# Side-chain changes in a minibinder designed against ThiO

The target is the thiamine biosynthesis oxidoreductase ThiO from Actinomycetes, possibly a single domain of it.

Target sequence: MSSLSDVDAHTVVIANGIDAPALWPGLPIRPVKGEVLRLRWRPGCMPLPQRVIRARVRGRQVYLVPRSDGVVVGATQYEHGRDTAPVVSGVRDLLDDACTVLPALGEYELAECEAGLRPMTPDNLPLVQRLDSRTLVAAGHGRSGFLLAPWTAEQIVSELVSVGAAS

Starting binder sequence: HNFKVIFGIGGKQMILTLTKENAKEELIKFAKEVEEEYKDSVDEEALEEVLFNIVLVYRLILSQ

The two are predicted to dock like this:
């Protein structure tokens, strides 16, 4: 709590995701671990998919996102505190699901395994509200954390222009 | 009236001081800076969450 006491602004907006409860204890924002894989194309492999592929495999959602040199596979969803280690079962499931959707990925290189923490709320909607006379929160983005097309600065420009015009 | 906005990505805290009048321009600038810094990151969901938070923050500031 003491870090908020050092702020000299009229209003503070807490928008730092999973770290928001450290600034305001009691916020219903929980970390949800999502594992992702980077599969790198190798000479002789089938070409990258040209578009994002979403699928449901054995009840799990999986996405395959093409990049300049490979495919990103994601994501698992675990509520195990702040642990960010990619674990064998998560990596196994992502690989199995990815290869079920696009078997040619089996010849790609498994280049990276990584996990991030998503700020989730109980109803999976963003928490946007006033906390007190000086403090606002905008956090908790569980559903939006699975966006398949990356947000770009150009899309943000479009959104902010649109929001400002509507007001 | 000013707003001190505390963003975060990958455990790193980023702080902007905004007014209603300058928020759109400053948030656009911030979005471009964050995108450039993190465009090749494996943790693409973290980038997308910060970019989405920018939109939420702007809407929230305008409603004040």
């Amino acid at each position: 709590m003491s870090s908020l006491s050092d702020v000299d602004a009229h209003t503070v907006v807490i928008a730092n995701g999973i770290d928001a409860p450290a600034l305001w204890p009691g916020l219903p924002i929980r970390p949800v671990k999502g594992e992702v894989l980077r599969l790198r194309w190798r000479p002789g492999c089938m070409p990258l998919p040209q578009r994002v592929i979403r699928a449901r495999v054995r009840g799990r959602q999986v996405y395959l996102v093409p990049r300049s040199d490979g495919v990103v596979v994601g994501a698992t969803q675990y509520e195990h505190g702040r642990d960010t280690a990619p674990v064998v079962s998560g990596v196994r499931d992502l690989l199995d699901d990815a290869c079920t959707v696009l078997p040619a990925l089996g010849e790609y290189e498994l280049a990276e395994c990584e996990a991030g923490l998503r700020p989730m709320t109980p109803d999976n909607l963003p928490l946007v509200q006033r906390l007190d006379s000086r403090t606002l929160v905008a956090a908790g983005h569980g559903r939006s954390g699975f966006l398949l097309a990356p947000w770009t600065a150009e899309q943000i420009v479009s959104e902010l222009v649109s929001v400002g015009a509507a007001s | 009236h000013n707003f001190k906005v505390i963003f975060g990505i990958g455990g790193k805290q980023m702080i902007l001081t905004l007014t209603k009048e300058n928020a759109k321009e400053e948030l656009i600038k911030f979005a471009k800076e964050v995108e450039e810094e993190y465009k090749d990151s494996v943790d693409e969901e973290a980038l997308e969450e910060v970019l989405f938070n920018i939109v939420l923050v702007y809407r929230l500031i305008l409603s004040q």

Every structure and every effect on binding described here is predicted by computation rather than measured.

## 1. Gln13 to Ile and Leu56 to Asn

Changing the binder's Gln13 to Ile and Leu56 to Asn leaves the modelled interaction about as strong as before. Gln13, on the second strand, only grazes the target, and Ile makes no lasting contact. On the second helix, Leu56 rests against target Pro126 and Val128, while polar Asn keeps only Val128. The starting design stays.

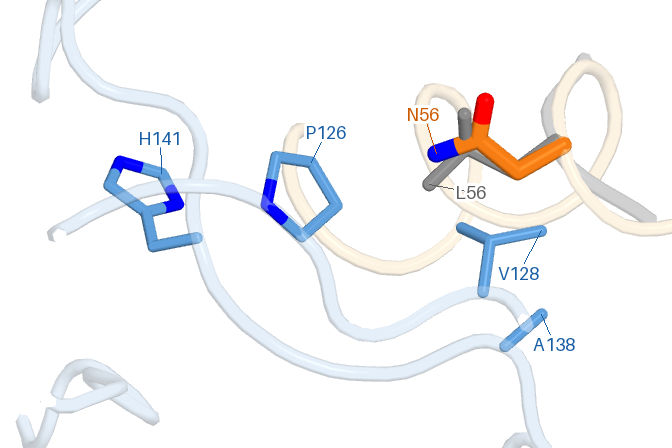
Leu56 to Asn near target Pro126 and Val128, with the old side chain gray, the new one orange and target residues blue. Dashes in these pictures mark polar contacts in a single prediction; some don't hold up in repeat predictions, and the text doesn't count them.

## 2. Glu49 to Asp and Arg59 to Asn

Glu49 to Asp with Arg59 to Asn, both on the binder's second helix, scores level with the starting design, which is kept. The shorter acid still reaches target Pro119. Asn59 nearly loses the contact that Arg made with target Val163, suggesting that this contact contributes little.

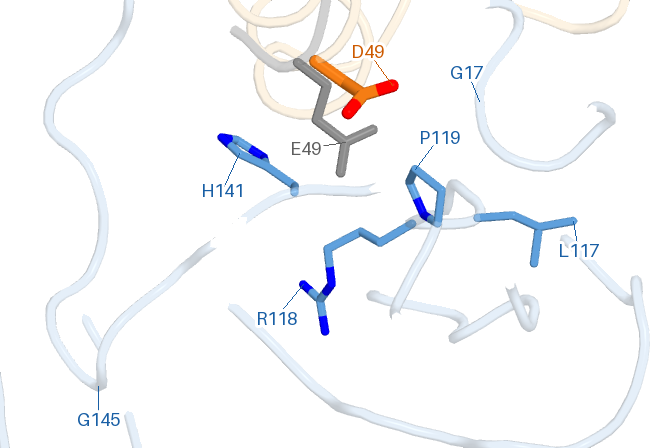
Glu49 to Asp beside target Arg118, Pro119 and His141.

## 3. Phe3 to Ser and Leu51 to Val

Replacing Phe3 with Ser and Leu51 with Val is predicted to destabilize the complex, and neither is kept. On the binder's first strand, Phe3 covers target Thr11 and Val13, but the small Ser reaches only Thr11. Val51 retains both of leucine's partners, target Trp151 and Ile156. Lost nonpolar cover at position 3 is a plausible cause, though the changes are not tested separately.

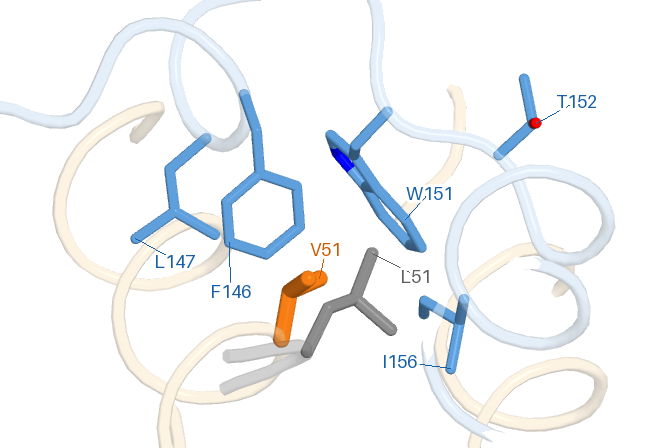
Leu51 to Val near target Trp151 and Ile156.

## 4. Val42 to Ile and Glu49 to Asn

With Val42 changed to Ile and Glu49 to Asn, the modelled interaction gets stronger. In the loop before the binder's second helix, Val42 meets only target Glu112. Ile extends across target Val36, Leu37, Arg38, Val72, Glu112 and Glu114, and the neighboring binder backbone gains hydrogen bonds to target Arg38 and Arg67. Asn49 sheds a charge and keeps the contact with target Pro119.

The longer branched side chain probably seats the loop better against the target's strands, although Asn49 may share the credit. Both changes are carried forward.

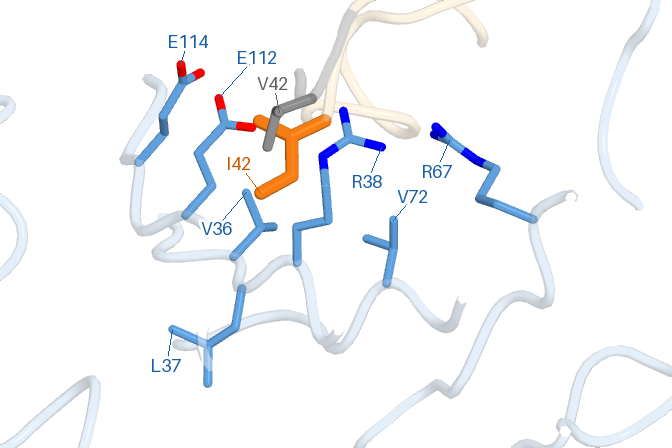
Val42 to Ile among target Val36, Leu37, Arg38, Val72, Glu112 and Glu114.

## 5. His1 to Thr and Gln13 to Met

His1 to Thr and Gln13 to Met are computed to be neutral together and are set aside. At the binder's N-terminus, Thr gives up histidine's contact with target His10 and its hydrogen bond to target Thr11. Met13 loses glutamine's hydrogen bond to the backbone of target Met1. These peripheral bonds appear dispensable.

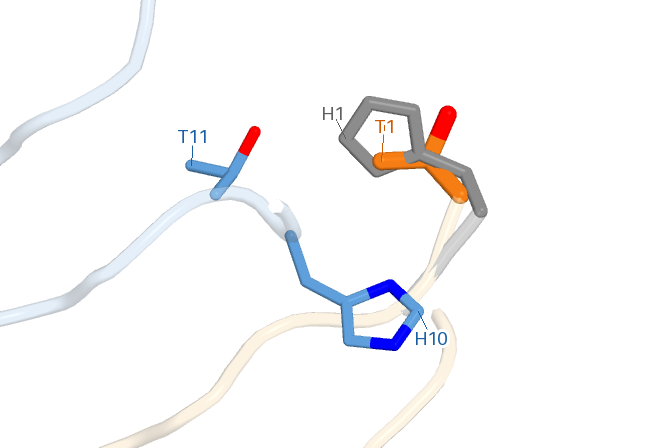
His1 to Thr beside target His10 and Thr11.

## 6. Asp43 to Glu and Glu48 to Asp

Changing Asp43 to Glu and Glu48 to Asp scores about the same as the best design so far, which stands. In the binder's loop, Glu43 trades a salt bridge with target Arg118 for a backbone hydrogen bond to target Glu114. On the helix, Asp48 leaves target Phe146 and forms hydrogen bonds with target His141 and the Trp151 backbone. The new bonds may offset the losses.

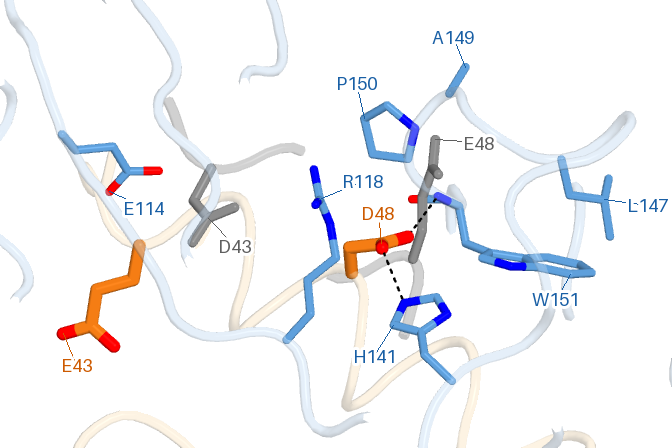
Glu48 to Asp and Asp43 to Glu, with target Glu114, Arg118, His141 and Trp151.

## 7. Lys24 to Ile and Asn53 to Tyr

Lys24 to Ile combined with Asn53 to Tyr is predicted to destabilize the complex severely, and both are dropped. On the binder's first helix, Lys24 lies against target Leu160, while Asn53, on the second, sits just within reach of target Ala15, Ala138 and Gly140. Neither replacement holds a stable contact. The binder shifts position, and its Asn2 loses the backbone pairing with target Thr11. A bulky Tyr may not fit so near the target backbone, but a contribution from Ile24 cannot be excluded.

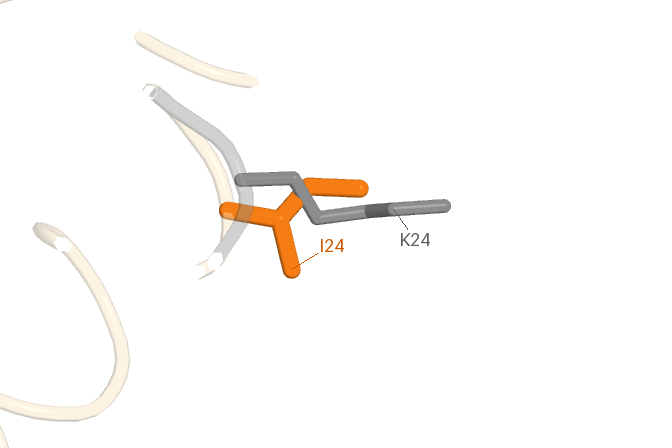
Lys24 to Ile, with the old binder laid onto the new pose and no target residue close enough to draw.

## 8. Lys4 to Ile and Gly10 to Lys

Changing Lys4 to Ile and Gly10 to Lys is predicted to stabilize the complex. Position 4 lies on the binder's first strand, and its backbone hydrogen bonds to target Thr11 and Val13 persist while its side-chain contact moves from target Val7 to His10. Loop position 10 has no consistent partner as Gly or Lys. Elsewhere, binder Ser41 and Ile42 gain hydrogen bonds to target Glu114.

Beta-branched Ile favors strand geometry and may steady the pairing, though its effect is not isolated. Both changes join the best design so far.

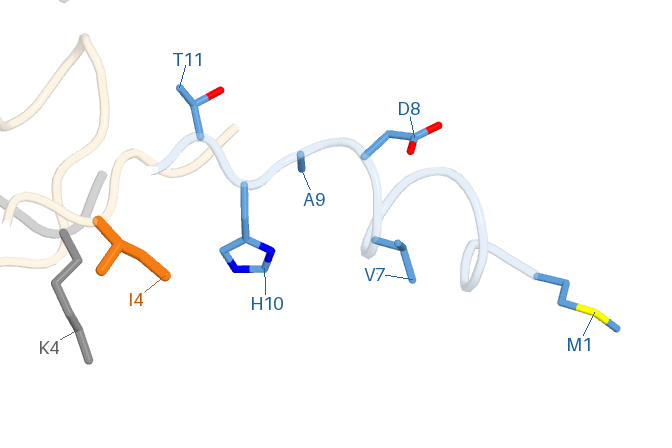
Lys4 to Ile near target Val7, His10 and Thr11.

## 9. Asp43 to Glu and Glu48 to Arg

When Asp43 becomes Glu and Glu48 becomes Arg, the modelled interaction gets weaker, so the pair is discarded. Glu43 loses the salt bridge to target Arg118 while remaining near the like-charged target Glu114. Arg48 leaves target Phe146 and Leu148 for Tyr63. Since Glu43 is tolerated alongside Asp48 in step 6, the charge reversal is the likelier cause, although the surrounding sequence has also changed.

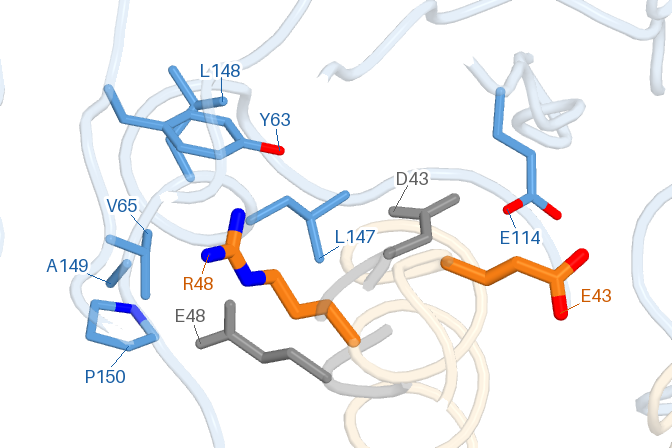
Glu48 to Arg and Asp43 to Glu, with target Tyr63, Glu114 and Leu148.

## 10. Ser41 to Asp and Phe52 to Ile

Ser41 to Asp with Phe52 to Ile has no clear predicted effect and is not adopted. In the binder's loop, Asp41 replaces a hydrogen bond to target Glu114 with an opposing pair of negative charges, but its backbone bonds to target Arg67. Binder Lys10 also gains a salt bridge to Glu114, which may compensate. On the helix, Ile52 switches from target Phe146 to Trp151, another aromatic surface.

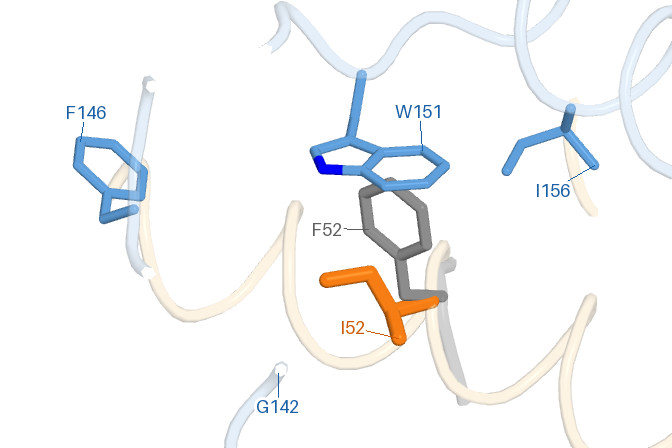
Phe52 to Ile near target Phe146 and Trp151.

## 11. Ile4 to Val and Phe52 to Met

The variant with Ile4 changed to Val and Phe52 to Met scores alongside the best design so far without replacing it. Val4, also beta-branched, preserves the strand pairing and touches target Val7 and Ala9 instead of His10. Met52 moves from target Phe146 to Trp151, as Ile does, so this position seems to accept several hydrophobic shapes.

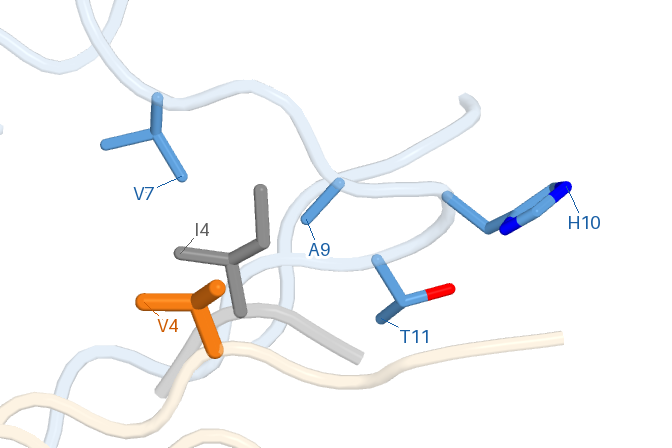
Ile4 to Val near target Val7, Ala9 and His10.

## 12. Phe7 to Asp and Leu51 to Lys

Phe7 to Asp and Leu51 to Lys leave the predicted stability essentially unchanged, and neither is retained. Asp7, on the first strand, still touches target Ala15, so the ring seems unnecessary. Lys51 keeps leucine's contact with target Ile156, presumably through its hydrocarbon stem, and adds a hydrogen bond to the backbone of target Trp151.

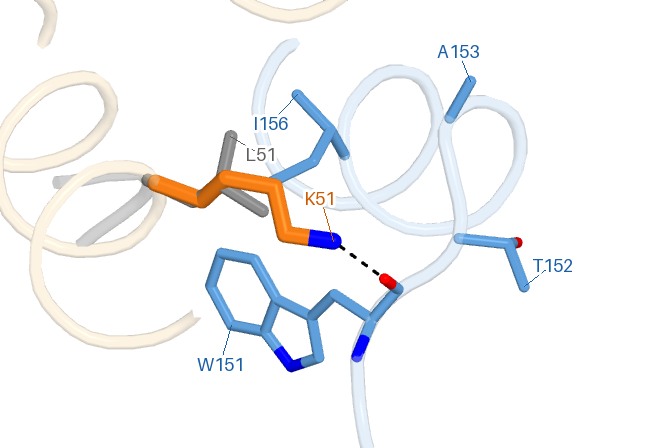
Leu51 to Lys beside target Trp151 and Ile156.

## 13. Ile6 to Ala and Ser41 to Gln

Changing Ile6 to Ala and Ser41 to Gln is computed to be unfavorable, and the pair is dropped. Ala6 maintains the strand's backbone bonds to target Val13, Ala15 and Asn16, but loses the side-chain contacts with Asn16 and Leu23. Gln41 gives up the hydrogen bond to target Glu114. That bond also disappears in steps 10 and 11 without a clear penalty, which points tentatively to the lost bulk at position 6.

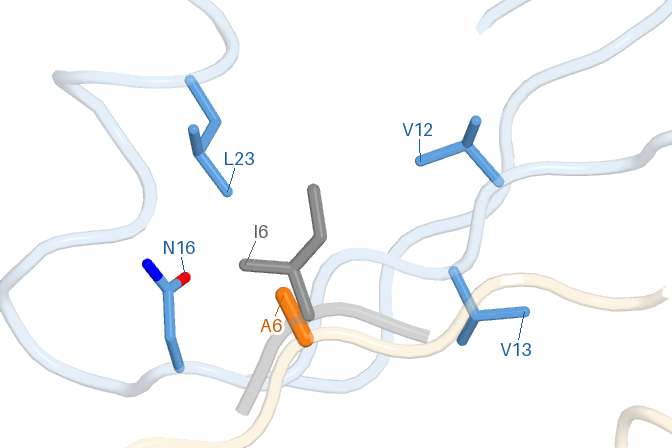
Ile6 to Ala near target Val13, Asn16 and Leu23.

## 14. Leu47 to Ala and Leu56 to His

Leu47 to Ala and Leu56 to His, both on the second helix, are computed to be neutral and are not carried forward. Position 47 has no lasting target contact with either side chain. His56 keeps target Pro126 and adds Val128, again suggesting that this site tolerates polarity.

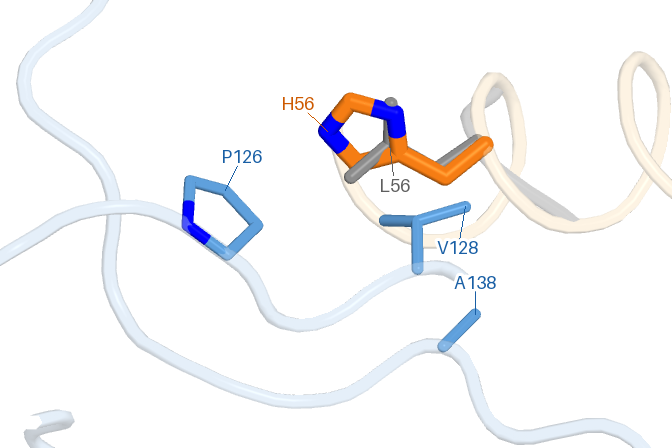
Leu56 to His near target Pro126 and Val128.

## 15. Leu51 to Trp and Asn53 to His

With Leu51 changed to Trp and Asn53 to His, the modelled interaction holds about steady, and the best design so far remains. Trp51 spreads beyond target Ile156 to Trp151, Thr152 and Ala153. His53 exchanges a hydrogen bond to the backbone of target Ala138 for one to Gly140, showing that a small ring can fit here. The contacts do not explain why the broader coverage brings no predicted gain.

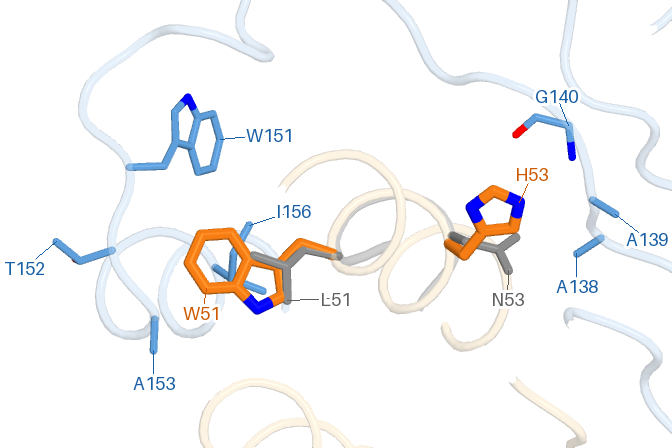
Asn53 to His and Leu51 to Trp, with target Ala138, Gly140, Trp151 and Ile156.

## 16. Phe7 to Trp and Asp43 to Ala

Phe7 to Trp paired with Asp43 to Ala scores below the best design so far and is set aside. Trp7 meets only target Ala15, as Phe does. Ala43 loses the salt bridge to target Arg118 and most of the contact with target Val36. Removing the acid may be costly, but step 6 loses the same bridge without a clear penalty, and the larger ring at position 7 could also matter.

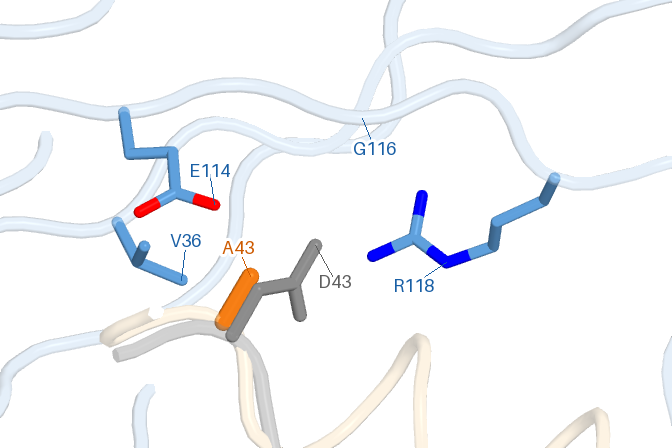
Asp43 to Ala near target Val36, Glu114 and Arg118.

## 17. Phe3 to Trp and Ile42 to Glu

Replacing Phe3 with Trp and Ile42 with Glu is predicted to destabilize the complex, and neither is kept. Trp3 adds target Val13 and Leu136 to its contact with Thr11. Glu42 forms a salt bridge with target Arg38, but approaches the like-charged Glu112 and loses Val36, Leu37 and Cys113. Together with step 4, this suggests that the site prefers hydrophobic bulk, although Trp3 is not tested alone.

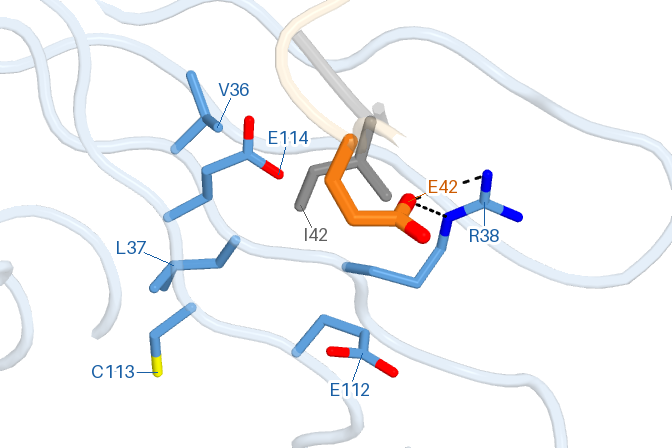
Ile42 to Glu among target Val36, Leu37, Arg38, Glu112 and Glu114.

## What the predictions favor

The best design overall comes from step 8 and carries Lys4 to Ile, Gly10 to Lys, Val42 to Ile and Glu49 to Asn. It scores far above the starting design, and its interface is predicted with confidence.

Final binder sequence: HNFIVIFGIKGKQMILTLTKENAKEELIKFAKEVEEEYKDSIDEEALENVLFNIVLVYRLILSQ

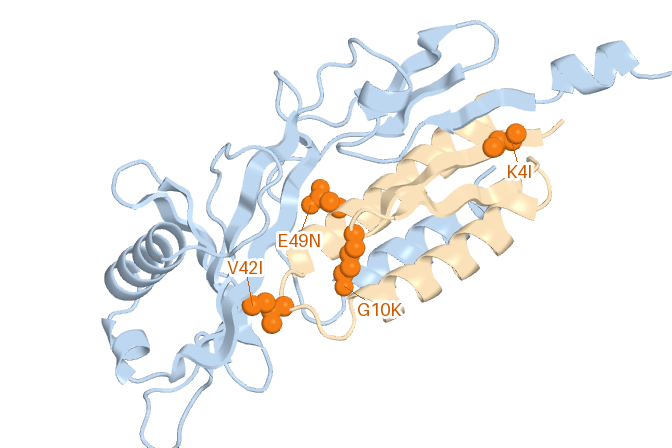
The whole final complex, with the target pale blue, the binder pale orange and side chains that differ from the start as orange spheres.

Because the changes come in pairs, preferences at single positions remain inferences. The predictions favor a first strand paired with the target's backbone from Ala9 to Asn16, with Phe at binder position 3, Ile or Val at 4, and Ile at 6 reaching target Leu23. In the loop, they favor Ile42 against the target strands bearing Val36 and Glu114, followed by acidic residues at 43 to 45 near target Arg67 and Arg118.

On the binder's second helix, the modelled interface suits an acid at 48, Asn49 bonding to target His141, and a compact polar residue at 53. Binder Ile28, Val55, Tyr58 and Leu60 supply nonpolar contacts around target Leu160 and Leu136, while positions 51, 52 and 56 accept varied side chains.

The predictions argue against small residues at binder positions 3, 6 and 43, a negative charge at 42 and a positive one at 48, and most strongly against combining Ile24 with Tyr53.